# Mutations in a minibinder against a NUDIX domain-containing protein

The target is a NUDIX domain-containing protein from Gammaproteobacteria.

Target sequence: MQQPRVSALLRNQKHSEILLIKRIKDGRTYWVFPGGGVESNESLRQAIVREVFEETSLEISNQEAIFSVVNRGRKEHFFLVNVPFFTPKLSRQSPEFEAQNCSNRYELTWVKLNDLGQLKLVPVESQIIVNSLVTEARI

Starting binder sequence: SKEEKIKKLREEIFKLLKELEEASKDSELDEDEIEDKRFKIAQKIIKKKQELAEVSGKKKNFGKEILKEGKDKGINIEELLENQ

The predicted pose of the binder on its target:
Amino acid sequence: MQQPRVSALLRNQKHSEILLIKRIKDGRTYWVFPGGGVESNESLRQAIVREVFEETSLEISNQEAIFSVVNRGRKEHFFLVNVPFFTPKLSRQSPEFEAQNCSNRYELTWVKLNDLGQLKLVPVESQIIVNSLVTEARI
Amino acid sequence: SKEEKIKKLREEIFKLLKELEEASKDSELDEDEIEDKRFKIAQKIIKKKQELAEVSGKKKNFGKEILKEGKDKGINIEELLENQ
């Protein structure tokens, strides 16, 4: 069984925004949540702290698990955490930074909660759930 | 009636969730085509959930309820809306 993934909804409450990774791959644009695979001997909470730090340089400690999805047999756990606003820059140590090339680009982007319904969020199940949470005023 | 509109919207959302699951299994599409199709279905689901919230006159946790109904009816939609 494949190790699960963890992902973060990094929310700025004052601006009503979340931080996403905008990916442009082979001319296609979509958005993903900061996160990655859980490593052996690592808890889910350890994984999300590590992944967020690797990608954004933010050190988080008050993350709350809010839902999970299964996509193509792989479980992905989502955590909500409130963070201050900052001007995002993809960490040089992140896998996304190292993976960039002429046809595969990444950009950290703040997105208004009310605009999420118009974005191609991946995985699609997370798009449905996150937009439902916005509609229900739960985030 | 209001209850009939709610029932119809829930049935439409359930059908769309089934279509979403079936789109993942379409062997004639590549991964990008599948994701494009799934995105379009998801947009319909989101719109129907917004209509449901408006008709009901209150914000409810319809996302968790609807996904649970899909699983109960034998659609292989696996999700957990629970905290861990």
């Amino acid at each position: 069984m494949q190790q699960p993934r963890v992902s973060a909804l990094l929310r700025n409450q004052k601006h009503s925004e979340i931080l996403l990774i905008k990916r442009i791959k082979d001319g296609r644009t979509y958005w993903v949540f900061p996160g990655g695979g859980v490593e052996s001997n690592e808890s889910l909470r350890q994984a999300i702290v590590r992944e967020v730090f690797e990608e954004t340089s933010l050190e988080i400690s008050n993350q709350e698990a809010i839902f999970s999805v299964v996509n193509r047999g792989r479980k992905e756990h989502f955590f909500l955490v409130n963070v201050p606003f900052f001007t995002p820059k993809l960490s040089r140590q992140s896998p996304e930074f190292e993976a960039q090339n002429c046809s595969n680009r990444y950009e950290l982007t703040w997105v208004k909660l009310n605009d999420l319904g118009q974005l191609k969020l991946v995985p699609v199940e997370s798009q449905i759930i996150v937009n439902s949470l916005v509609t229900e005023a739960r985030i | 009636s209001k209850e009939e509109k709610i029932k119809k919207l829930r049935e439409e959302i359930f059908k769309l969730l089934k279509e979403l699951e079936e789109a993942s299994k379409d062997s004639e599409l590549d991964e990008d085509e599948i994701e494009d199709k799934r995105f379009k279905i998801a947009q319909k689901i989101i719109k129907k959930k917004q209509e449901l919230a408006e008709v009901s006159g209150k914000k409810k946790n319809f996302g968790k309820e609807i996904l649970k109904e899909g699983k109960d009816k034998g659609i292989n939609i696996e999700e957990l809306l629970e905290n861990q």

All structures and binding effects described here are computed predictions, not measurements.

## Step 1: Phe39Tyr and Glu78Phe

Phe39, in the binder's second helix, rests against target Leu119, Lys120 and Gln127, while Glu78, in its strand, only grazes target Val69 and Val70. The double mutant is predicted to bind better and becomes the working design.

The binder shifts, with Tyr39 retaining the Lys120 contact and Phe78 lying against target Glu125, Ile128 and Ile129. Binder Ile77 gains a backbone hydrogen bond to target Val70, and binder Lys49 one to the backbone of target Ile128. A ring plausibly suits the two isoleucines better than a carboxylate, although this step does not separate the mutations.

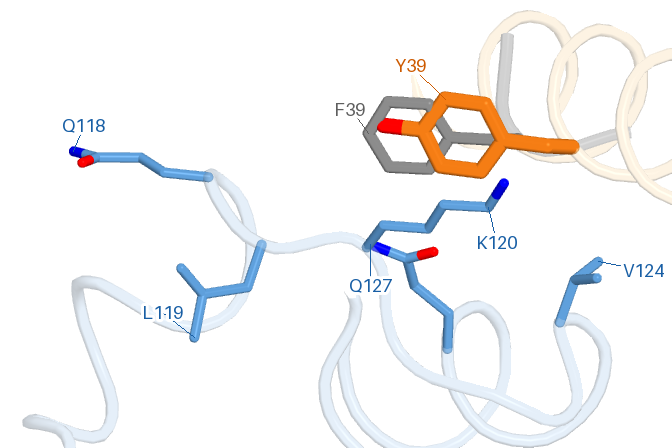
Phe39Tyr near target Leu119, Lys120 and Gln127, with the old side chain gray, the new one orange and target residues blue. Throughout, dashed lines are the polar contacts of just the one model drawn; the text follows the consensus of the predictions, so the two can differ.

## Step 2: Arg38Val

Binder Arg38, in the second helix, forms a salt bridge with target Glu125, hydrogen-bonds to Asn71 and touches Val124, near the like charge of Arg72. Valine here ranks worse and is discarded.

It touches Val124 and Glu125 but makes neither polar bond. Its short, branched side chain may also suit the helix poorly.

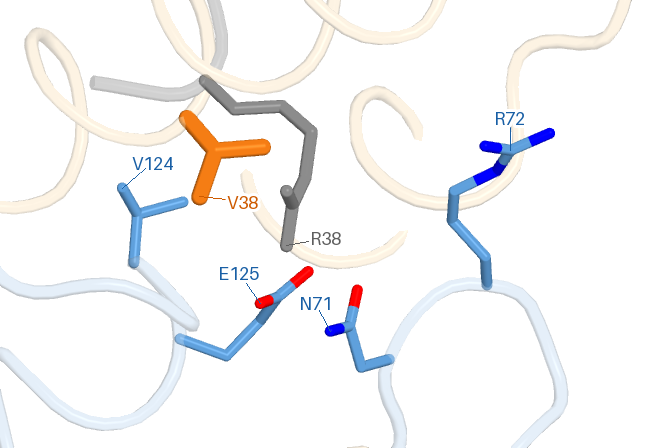
Arg38Val beside target Asn71, Arg72, Val124 and Glu125.

## Step 3: Ile34Tyr and Asn83Glu

Ile34, in the binder's second helix, leans on target Arg72; Asn83, near the C-terminus, has no lasting target contact. The ranking is essentially unchanged, so the working design stays.

Tyr34 keeps the Arg72 contact and adds a hydrogen bond to target Asn71, while Glu83 remains unengaged. Losses elsewhere, including binder Ile77's backbone bond, may offset the gain.

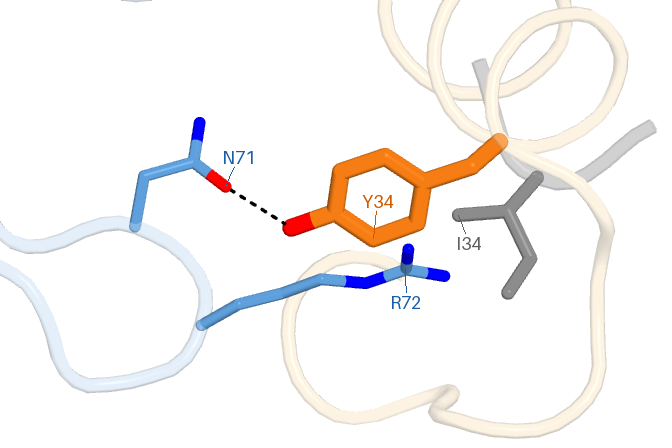
Ile34Tyr with target Asn71 and Arg72.

## Step 4: Asn83Tyr

The unengaged binder Asn83 now changes alone. Tyrosine is predicted to be tolerated, without benefit, and is not kept.

It merely brushes target Ala65, suggesting that this position lies outside the useful interface.

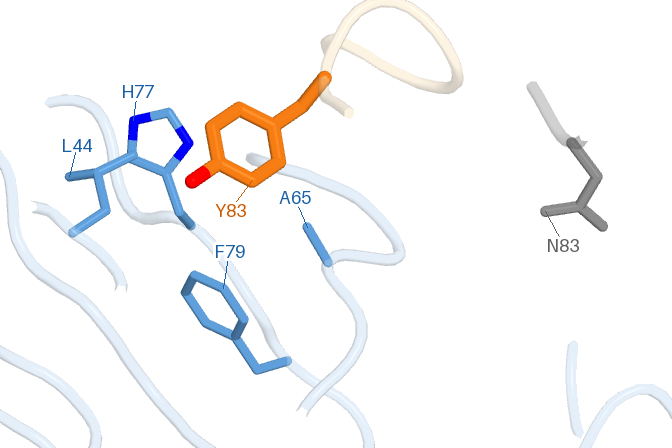
Asn83Tyr, with the old binder overlaid on the new pose, near target Leu44, Ala65, His77 and Phe79.

## Step 5: Phe78Arg

Binder Phe78 covers target Glu125, Ile128 and Ile129. The arginine variant is predicted to bind worse, and phenylalanine stays.

Arg78 finds no stable partner and the binder shifts, losing hydrogen bonds to target Val70, Ile128 and Glu136. Despite the nearby Glu125, this site appears to favor a hydrophobic group over a positive charge.

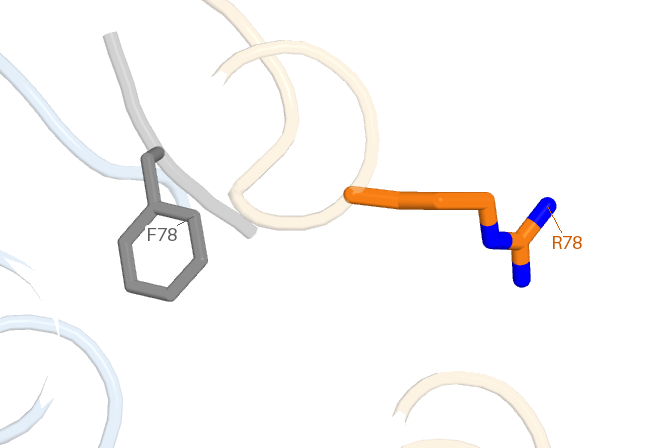
Phe78Arg, with the old binder overlaid on the new pose and no target residue close enough to draw.

## Step 6: Leu81Thr

Leu81, in the binder's strand, contacts target Ala65 and Ile66 and pairs with the Ile66 backbone. Threonine ranks about the same and is not adopted.

The packing disappears but the backbone bond survives, so strand pairing probably matters more here than leucine's bulk.

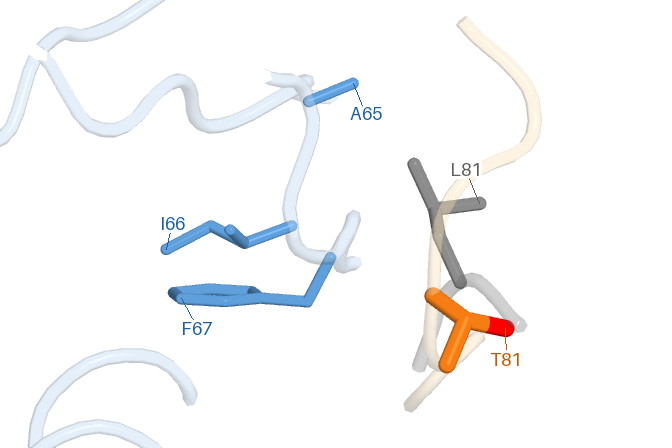
Leu81Thr alongside target Ala65, Ile66 and Phe67.

## Step 7: Leu80Met

The neighboring binder Leu80 lightly touches target Ile66, Phe67 and Ile129. The mutation is predicted to be neutral, leaving the working design as it is.

Met80 sits more firmly against Ile129, but the two hydrophobic side chains seem to serve equally well.

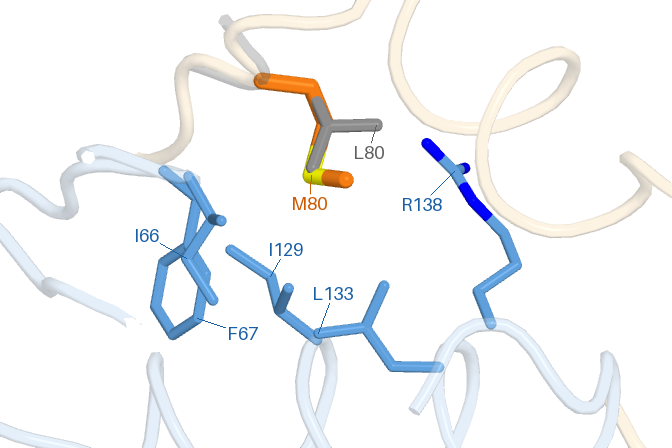
Leu80Met among target Ile66, Phe67, Ile129, Leu133 and Arg138.

## Step 8: Ile77Tyr and Glu79Asn

Binder Ile77, just before the strand, touches target Glu125 and pairs with the Val70 backbone. Binder Glu79 pairs with the target Ser68 backbone and forms a salt bridge with Lys75. Together the mutations are predicted to be damaging and are dropped.

Tyr77 has no steady contact, and Asn79 only skims target Phe67 and Ser68. Losing two backbone bonds and a salt bridge likely loosens the strand, though neither mutation can be singled out.

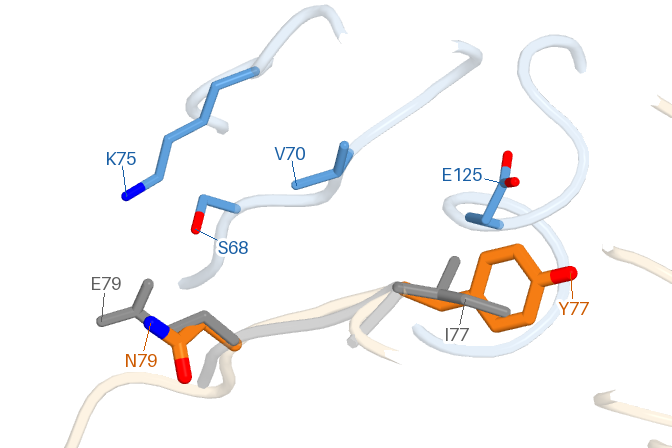
Ile77Tyr and Glu79Asn near target Ser68, Val70, Lys75 and Glu125.

## Step 9: Glu35Ser and Arg38Leu

In the binder's second helix, Glu35 grazes target Arg72 and Val124, while Arg38 engages Asn71, Val124 and Glu125. This pair leaves the ranking about level and is not carried forward.

Ser35 hydrogen-bonds to target Lys120, and Leu38 keeps only the Val124 contact. Arginine's polar bonds are thus dispensable in this setting. Leucine may fit the helix better than valine does, or Ser35 may compensate.

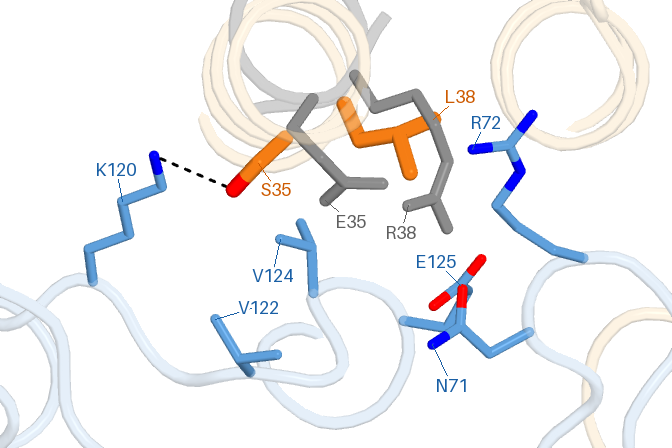
Glu35Ser and Arg38Leu with target Asn71, Arg72, Lys120, Val124 and Glu125.

## Step 10: Ile46Phe and Leu81His

Binder Ile46, in the second helix, lies against target Gln127 and Asn131, and binder Leu81 against Ala65 and Ile66. The variant ranks worse and is set aside.

His81 preserves leucine's contacts and adds target Phe67. Phe46 exchanges Gln127 for Gly117, and binder Ala42 loses target Ile128. The larger ring may disturb the helix's seating, but its effect is not isolated.

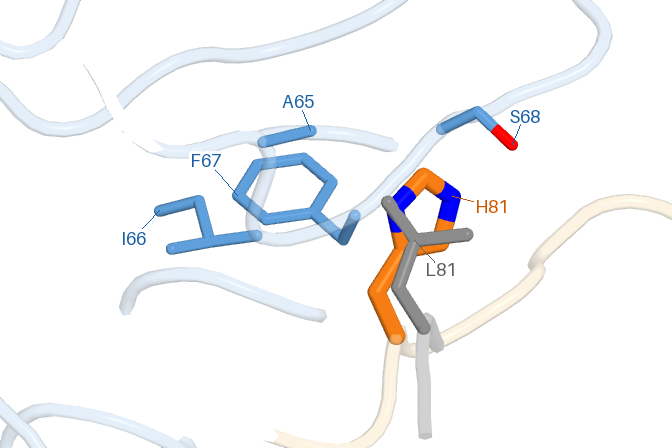
Leu81His next to target Ala65, Ile66, Phe67 and Ser68.

## Step 11: Glu35Asp and Phe78Gln

Binder Glu35 has only glancing contacts, whereas Phe78 rests on target Glu125, Ile128 and Ile129. Predicted binding is worse with these mutations, and neither is retained.

Asp35 gains a salt bridge with target Arg72, but Gln78 loses hold of the target, and hydrogen bonds to Val70 and Ile128 disappear. The resemblance to Phe78Arg suggests that losing the ring is responsible.

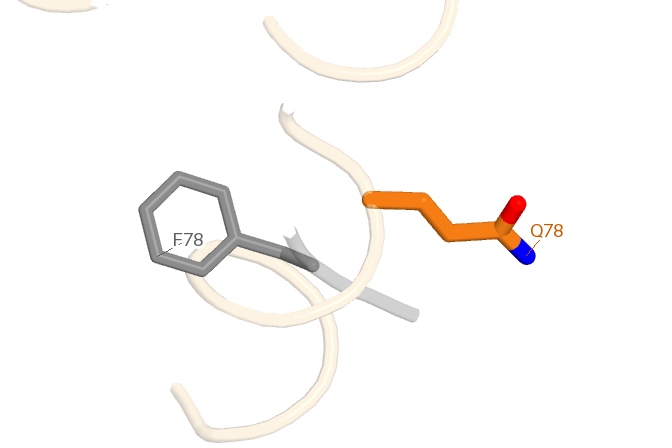
Phe78Gln, with the old binder overlaid on the new pose and no target residue near enough to show.

## Step 12: Leu20Gln

Leu20, in the binder's first helix, sits just within reach of target Val124 and Ile128. Glutamine is predicted to bind far worse and is rejected.

Gln20 makes the same faint contacts, so these do not explain the drop. Leucine may instead support the binder's own helical packing. Consistent with an indirect effect, binder Phe78 loses target Glu125 and Ile128, and binder Lys49 loses its bond to the Ile128 backbone.

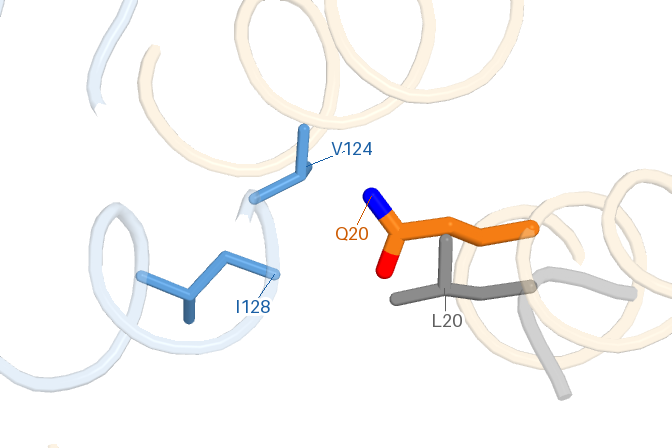
Leu20Gln facing target Val124 and Ile128.

## Step 13: Tyr39Phe and Asn61Gly

Binder Tyr39 rests on target Lys120, and Asn61, in the loop before the third helix, brushes target Glu136 and Arg138. The pair is predicted to be tolerated, with no gain, so the working design stands.

Phe39 touches target Leu119 and Lys120, while Gly61 remains peripheral. The tyrosine hydroxyl seems unnecessary, which points indirectly to Phe78 as the source of the gain in step 1.

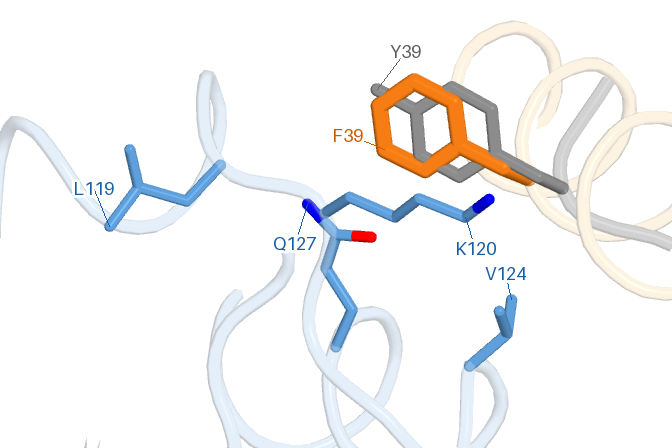
Tyr39Phe near target Leu119, Lys120, Val124 and Gln127.

## Step 14: Tyr39Leu and Lys49Arg

Binder Tyr39 contacts target Lys120. Farther along the same helix, Lys49 hydrogen-bonds to target Asn131, Ser132 and the Ile128 backbone. The combination ranks worse and is not kept.

Leu39 touches Lys120 and Val124, and Arg49 retains two of the bonds but loses Asn131. Lysine's compact amino group may fit this polar site better, or position 39 may prefer a ring.

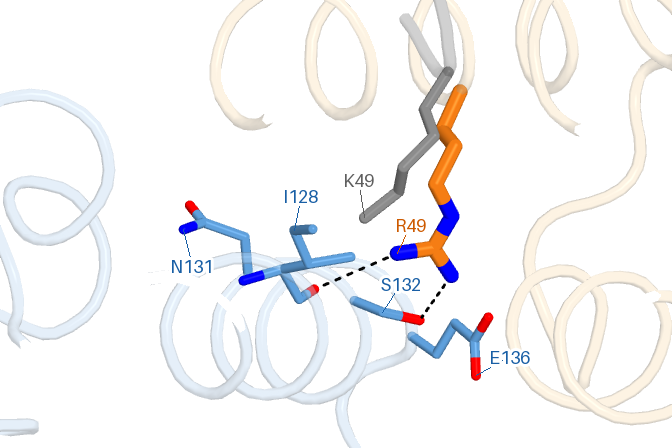
Lys49Arg with target Ile128, Asn131, Ser132 and Glu136.

## Step 15: Asn61Arg

Binder Asn61, loosely touching target Glu136 and Arg138, changes alone. No appreciable change in binding is predicted, and asparagine stays.

Arg61 brings a positive charge near Arg138 without evident cost, perhaps because a loop side chain can remain solvated.

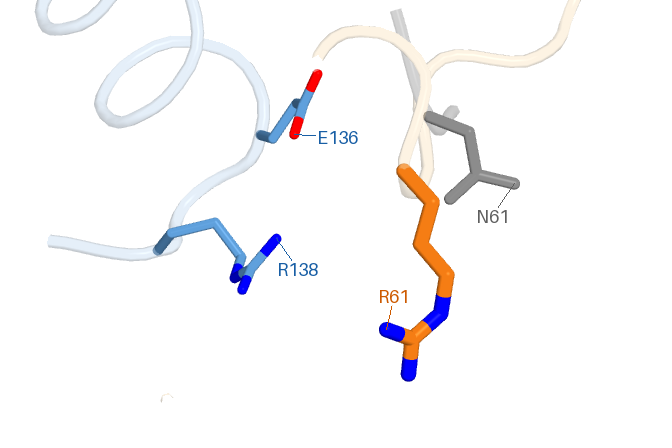
Asn61Arg beside target Glu136 and Arg138.

## Step 16: Leu20Gln and Ala42Ser

Binder Leu20 grazes target Val124 and Ile128, and Ala42, in the second helix, fits closely against both. The double mutant is predicted to bind worse and is discarded.

Gln20 remains marginal, Ser42 contacts target Gln127 instead, and binder Phe78 again loses Ile128. A hydroxyl may suit this hydrophobic surface poorly, but Leu20Gln alone already ranks far worse, so serine cannot be shown to do harm.

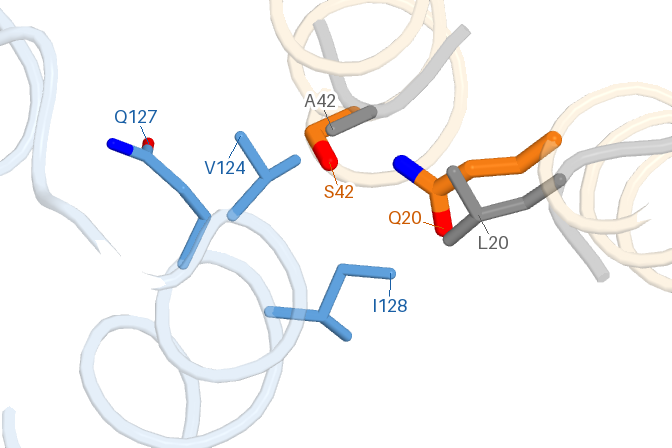
Leu20Gln and Ala42Ser near target Val124, Gln127 and Ile128.

## Step 17: Lys64Trp

Lys64, in the binder's third helix, lies close to the like-charged target Arg138. Tryptophan is predicted to be advantageous and enters the working design.

Trp64 packs against target Ile129, Leu133 and Arg138, and its backbone hydrogen-bonds to Glu136. The indole probably helps by covering hydrophobic surface while removing a repulsion. This apparently outweighs the loss of binder Glu31's salt bridge to target Arg72 and of Phe78's contact with Ile128.

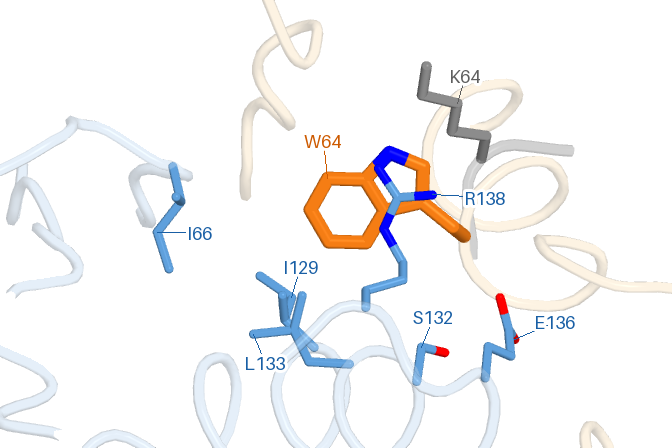
Lys64Trp among target Ile66, Ile129, Ser132, Leu133, Glu136 and Arg138.

## The resulting design

The best design carries Phe39Tyr, Lys64Trp and Glu78Phe. It ranks far better than the start, and its interface is predicted with confidence.

Final binder sequence: SKEEKIKKLREEIFKLLKELEEASKDSELDEDEIEDKRYKIAQKIIKKKQELAEVSGKKKNFGWEILKEGKDKGINIFELLENQ

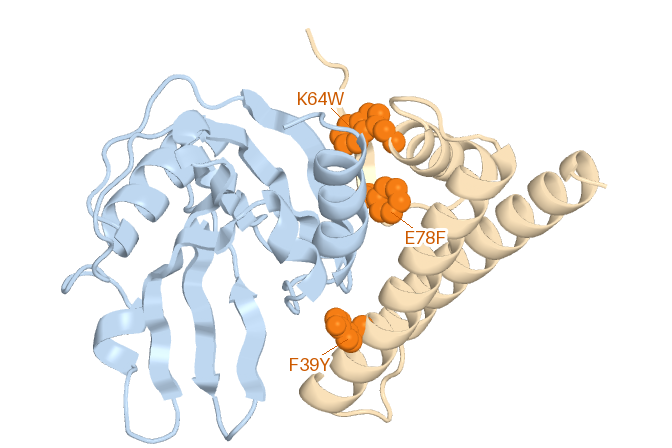
The final complex, with the target pale blue, the binder pale orange and side chains that differ from the start as orange spheres.

## What the predictions favor

The predictions favor hydrophobic coverage of target Val124, Ile128, Ile129 and Leu133. Aromatic rings at binder positions 64 and 78 have the clearest support, with Ala42, Ile45, Ile46, Leu67 and Leu80 completing the surface. Leucine is favored at position 20 despite its slight target contact.

Around this core, binder residues 77, 79 and 81 pair with the backbone of target Val70, Ser68 and Ile66, and the backbone of binder residues 61 to 64 bonds to target Glu136. Binder Lys49 supplies hydrogen bonds to target Ile128, Asn131 and Ser132. Acidic binder residues 35, 36 and 79 meet target Arg72, Arg28, Lys120 and Lys75, although the value of these salt bridges is not isolated.

Binder position 39 appears to accept either phenylalanine or tyrosine, position 38 arginine or (alongside Ser35) leucine, and positions 61 and 83 varied side chains. The predictions disfavor polar or charged residues at 78, glutamine at 20, valine at 38 and changes that unpair the strand.